Q: The target is N-acetylglucosamine-induced protein 1 from Sordariomyceta: MQWTAETIAEYGSITNYILAHRLPKSWGSPPFTPVSTVPFESPADYRVLVNDWPYGFTPDMTHLVVWTRTRIKTERVRGDLTPESRRLIQDFVDRFFVATVGEDGENRVIWFKNWVALQSVRSLEHIHVIVRNLDPEILRDWTEEKSWHRGEAPEESMK

The starting design is a 91-residue minibinder: MTAEERYRALARAIRRARADIERLQRSGLSPSDPEYIAELPRIAFNLQVLMAELEQEERLAGEPNAELDRLRARLDRLKPTVIALYREINQ

Where do they meet?

A: The binder's second and third helices cover the target's Ile110, Phe112, Trp115 and Leu118, with the target's charged Asp80, Arg86 and Asp94 nearby. All structures and binding outcomes here are computed, not measured. Mutations are always in the binder, and the partners named for them belong to the target.

Q: The first step is V49T and E55R, in helix 2. Val49 rests on Phe112, and Glu55 forms a salt bridge with Arg86. What happens?

A: Predicted binding is about the same, so neither is kept. Thr49 makes only glancing contacts. Arg55 lies against the like-charged Arg86 but hydrogen-bonds to the Trp111 backbone, perhaps compensating.

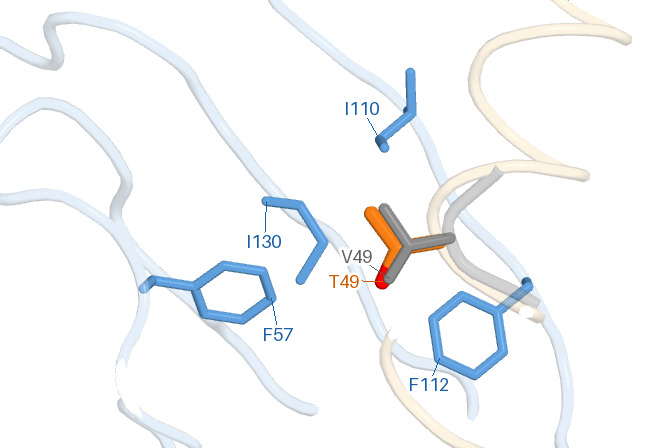
V49T near the target's Phe57, Ile110 and Phe112, with the old side chain gray, the new one orange and target residues blue. Each close-up shows one of several predicted models, with close polar atoms joined by dashes; some don't hold up in repeat predictions, and the text doesn't count them.

Q: What about F45Y and K79L? Phe45 sits against Tyr55, His63 and Phe112, while Lys79, in helix 3, pairs with Asp80 and lies on Trp115.

A: This design is predicted to bind far more weakly. Tyr45 hydrogen-bonds to His63, but leucine cannot pair with Asp80, and helix 3 loses other contacts, which may explain the drop.

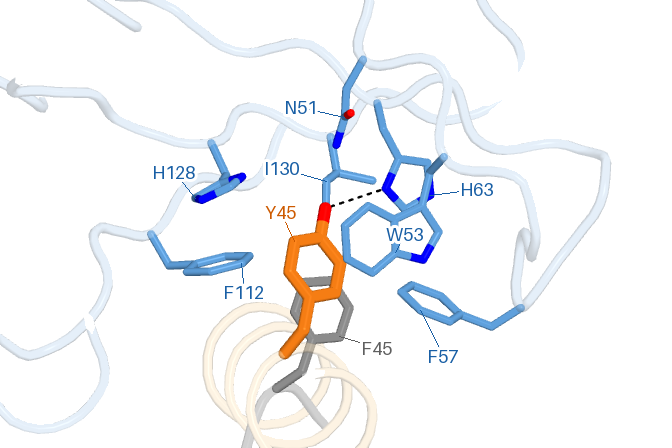
F45Y among the target's Phe57, His63, Phe112 and His128.

Q: And E55R with L47V, where Leu47 touches Trp115?

A: The pair is predicted to boost binding, giving a new best design so far. Val47 still touches Trp115, and Arg55 trades the salt bridge for packing against Arg86. These contacts don't explain the gain, and neither mutation is tested alone.

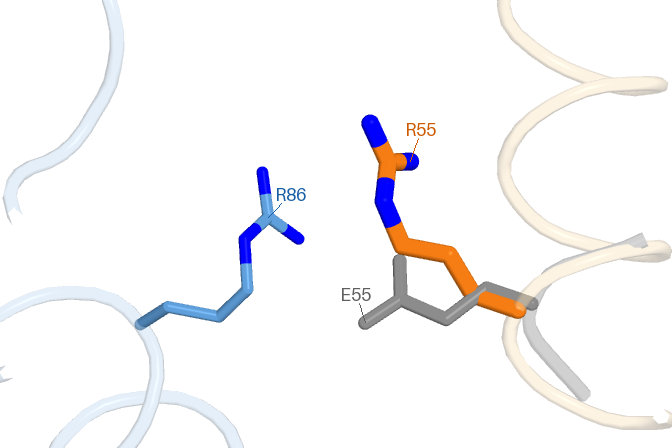
E55R beside the target's Arg86.

Q: Building on that, what do R15E in helix 1 and P41A in helix 2 do? Neither position has a steady partner.

A: Predicted binding hardly changes, probably because the replacements also stay clear of the target. Neither is kept.

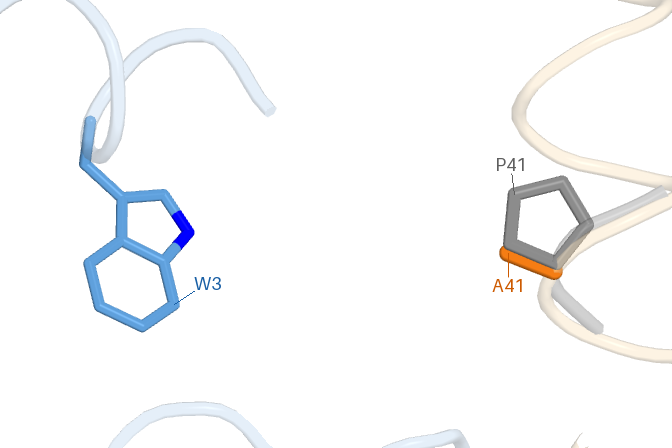
P41A with the target's Trp3.

Q: Next come F45I and K79P. Phe45 now nestles among Trp53, Phe57, His63 and Phe112, and Lys79 still holds Asp80.

A: They are predicted to weaken binding. Ile45 reaches only Tyr55 and Phe112, while proline gives up the salt bridge and generally strains helices. Either could be responsible.

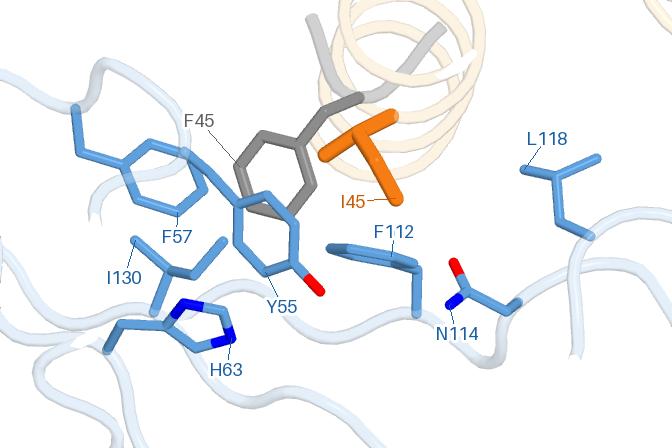
F45I near the target's Tyr55, Phe57, His63 and Phe112.

Q: Suppose those same residues change by F45L and K79N?

A: The result is predicted to bind much worse. Leu45 misses Trp53 and His63, Asn79 has no bridge to Asp80, and the binder's Val47 and Gln48 lose contacts with Trp115. A ring at 45, a positive charge at 79, or both seem to matter.

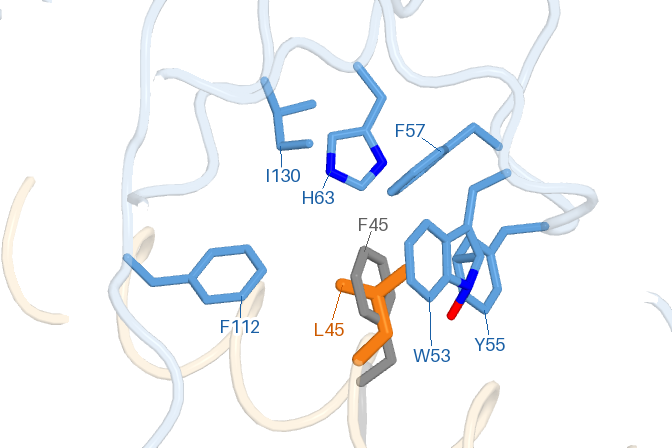
F45L near the target's Trp53, Phe57, His63 and Phe112.

Q: How about Q56M and R59V, further along helix 2? Gln56 hydrogen-bonds to the backbone of Glu106 and Val109, and Arg59 lies on Gln90 and pairs with Asp94.

A: These are predicted to diminish binding sharply. Met56 finds nonpolar contacts, Val59 has no steady partner, and the binder shifts. The lost polar links probably helped hold it in place.

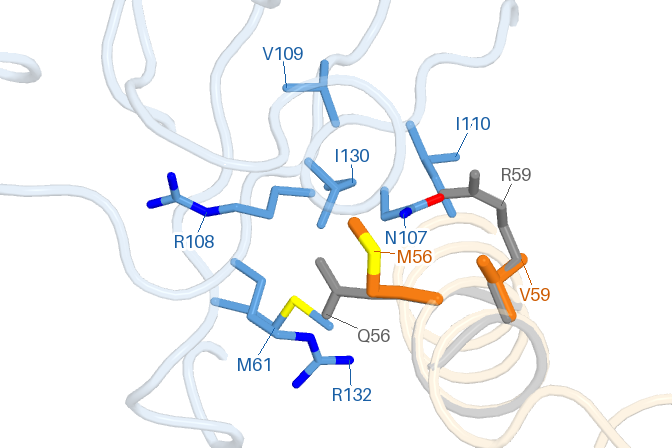
Q56M and R59V near the target's Met61, Val109, Ile110 and Arg132, with the old binder overlaid on the new pose.

Q: What of P41Y and V47W? Pro41 has no steady partner, and Val47 touches Trp115.

A: With these, the design is predicted to bind worse. Tyr41 reaches Ile8 and Trp47 stays on Trp115, but the binder's Met51 leaves Trp115 and its Arg59 loses Asp94. The added bulk may disturb the fit.

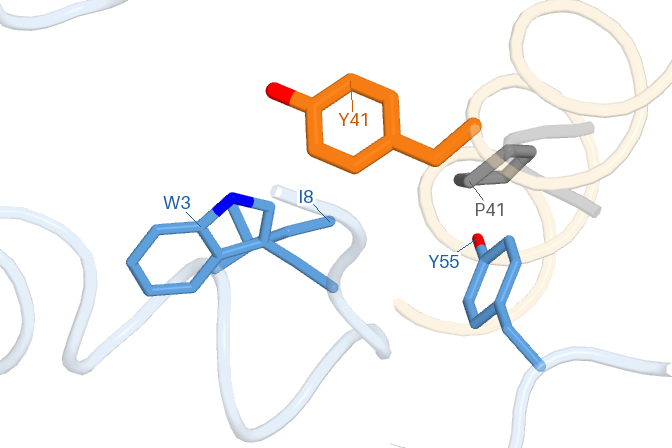
P41Y with the target's Trp3, Ile8 and Tyr55.

Q: Now take R55D and K79F, replacing the arginine against Arg86 and the lysine paired with Asp80.

A: Together they are predicted to weaken binding greatly. Asp55 restores a salt bridge to Arg86, while Phe79 keeps Trp115 but loses Asp80. The new charge pair apparently cannot make up for what is lost.

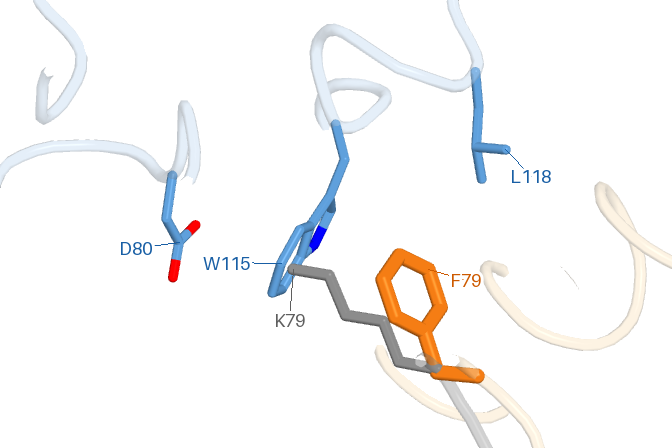
K79F near the target's Asp80, Trp115 and Leu118.

Q: And Q56R with I83A? Gln56 bonds to the target's backbone, and Ile83, in helix 3, touches Trp115 and Ala117.

A: Binding is predicted to stay level, so they are not carried forward. Arg56 hydrogen-bonds to the Asn107 backbone, plausibly filling glutamine's role. Ala83 merely grazes Ala117, at no evident cost.

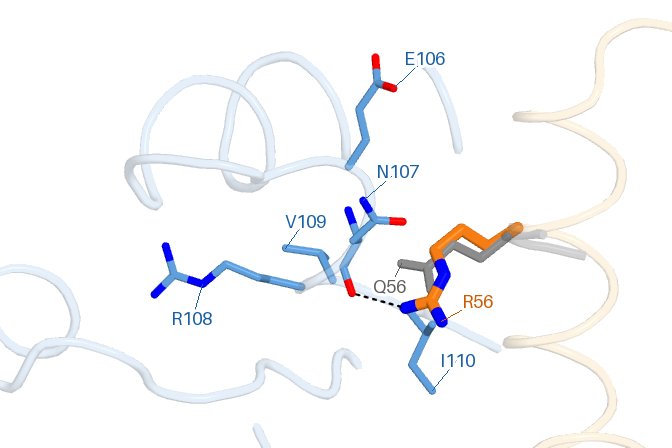
Q56R beside the target's Glu106 through Ile110.

Q: What follows from A44V and Y86H? Ala44, in helix 2, just brushes Trp115 and Leu118, and the binder's Tyr86 rests on Leu118.

A: There is little predicted difference, and neither stays. Val44 and His86 both contact Leu118, so a smaller ring at 86 seems tolerable, at least alongside valine.

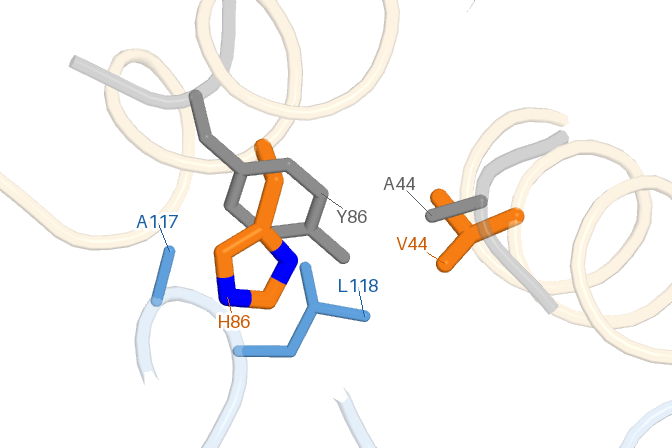
Y86H and A44V by the target's Ala117 and Leu118.

Q: Then E53F and R59L, where Glu53 touches Ile110 and Arg59 pairs with Asp94?

A: This variant is predicted to bind more weakly. Phe53 adds contact with Met61, but Leu59 loses both Gln90 and Asp94, the likelier cause.

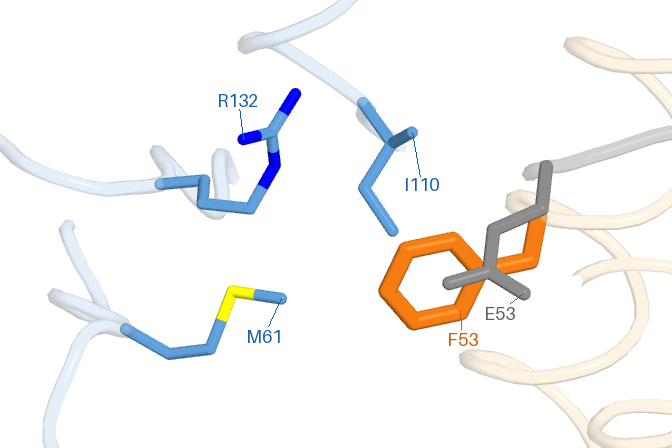
E53F near the target's Met61, Ile110 and Arg132.

Q: How do V49L and Q56Y fare? Val49 now touches Phe57 and Phe112, and Gln56 has its backbone hydrogen bonds.

A: They are predicted to diminish binding. The binder moves, with Leu49 against Ile130 and Tyr56 bonded to Asn107, and its Ala52 leaves Ile110. The larger side chains may not fit the original seating.

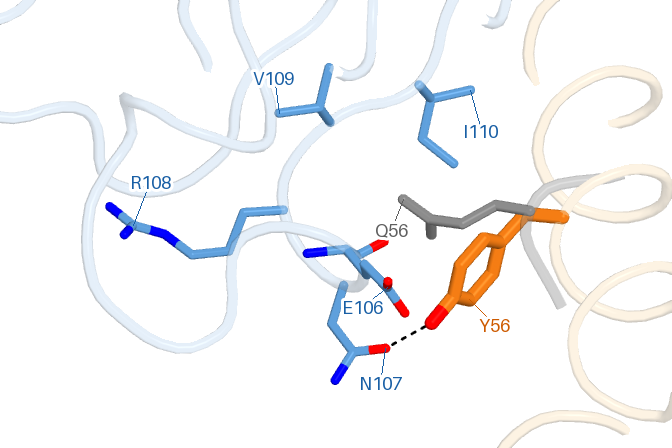
Q56Y beside the target's Glu106 through Ile110.

Q: What about R6H and V82L? Arg6, in helix 1, skims Asn107, and Val82, in helix 3, lies on Trp115.

A: Predicted binding is essentially unchanged, and both are left behind. His6 has no steady partner, and Leu82 appears to do the same job as valine.

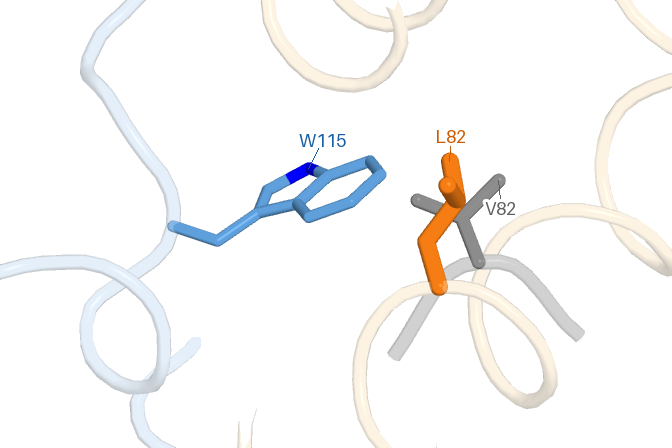
V82L against the target's Trp115.

Q: And M51K with R59K? Met51, in helix 2, covers Trp115, and Arg59 reaches Gln90 and Asp94.

A: The design is predicted to bind far worse. Both lysines hardly reach those partners. Lys51 puts a charge where nonpolar packing was, and Lys59, though still positive, lacks arginine's reach and broad hydrogen-bonding tip. Either may contribute.

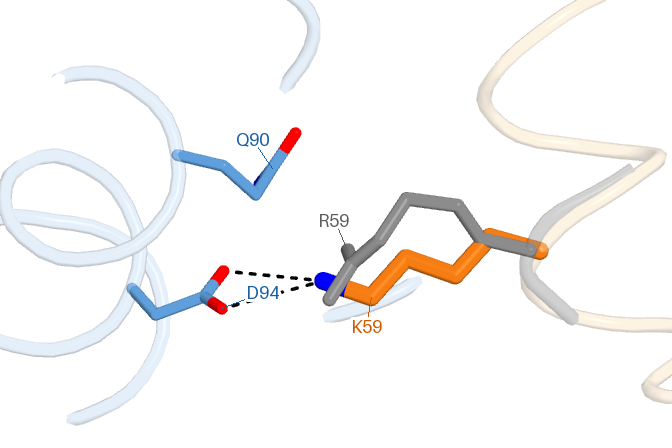
R59K near the target's Gln90 and Asp94.

Q: Consider R55F and K79L, again replacing the partners of Arg86 and Asp80.

A: They are predicted to weaken binding severely. Phe55 stays against Arg86 and Leu79 against Trp115, but the Asp80 bridge disappears and the binder shifts. Every replacement of Lys79 loses that bridge and fares worse, suggesting it matters, though each comes with another mutation.

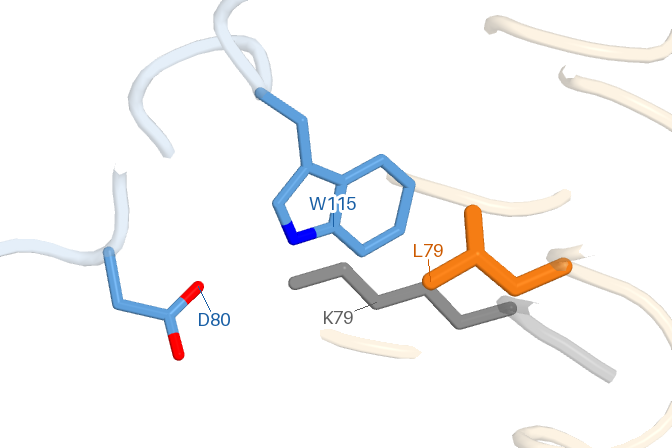
K79L near the target's Asp80 and Trp115.

Q: What about A44I and I89V? Ala44 only brushes Trp115 and Leu118, and Ile89, in helix 3, has no steady partner.

A: This design is predicted to bind more tightly, and both are kept. Ile44 settles against Leu118 while Val89 stays off the target, although the binder's Gln56 loses its Asn107 and Val109 contacts. Fuller hydrophobic packing at 44 is a plausible reason, but it is not isolated, and valine there brought no gain alongside Y86H.

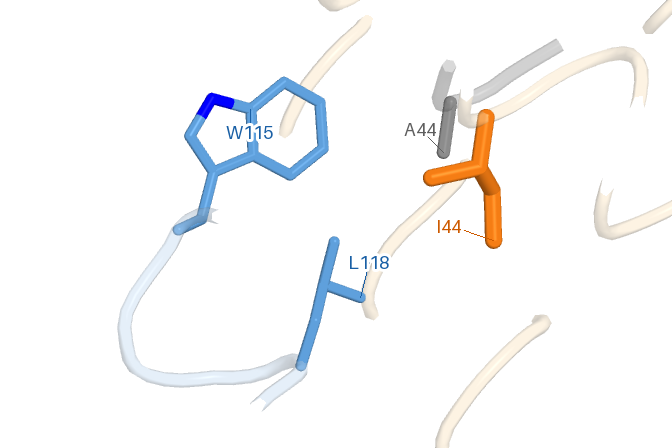
A44I beside the target's Trp115 and Leu118.

Q: Which design is best overall?

A: That one, which carries A44I, L47V, E55R and I89V. It is predicted to bind better than the start, with a confidently modelled interface: MTAEERYRALARAIRRARADIERLQRSGLSPSDPEYIAELPRIIFNVQVLMAELRQEERLAGEPNAELDRLRARLDRLKPTVIALYREVNQ

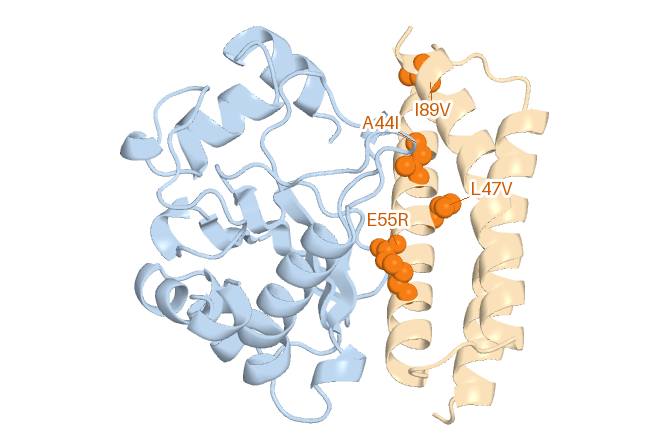
The final complex, with the target pale blue, the binder pale orange and side chains that differ from the start as orange spheres.

Q: What does this target want from a binder?

A: The predictions favor a nonpolar surface around the target's Trp115, formed by the binder's Val47, Met51, Val82 and Ile83, with Gln48 adding hydrogen bonds there. They favor phenylalanine at 45 in the aromatic pocket by the target's Phe112, and isoleucine at 44 with a ring at 86 against its Leu118.

Around that core, they favor lysine at 79 for the target's Asp80, arginine at 59 for its Asp94, and a backbone hydrogen-bond donor such as glutamine or arginine at 56. Arginine at 55 is acceptable despite facing a like charge.

Since the mutations come in pairs, individual roles remain inferences. Still, the predictions argue against losing the salt bridges at 59 and 79, replacing Phe45, putting a charge at 51, or adding bulk at 47 and 49.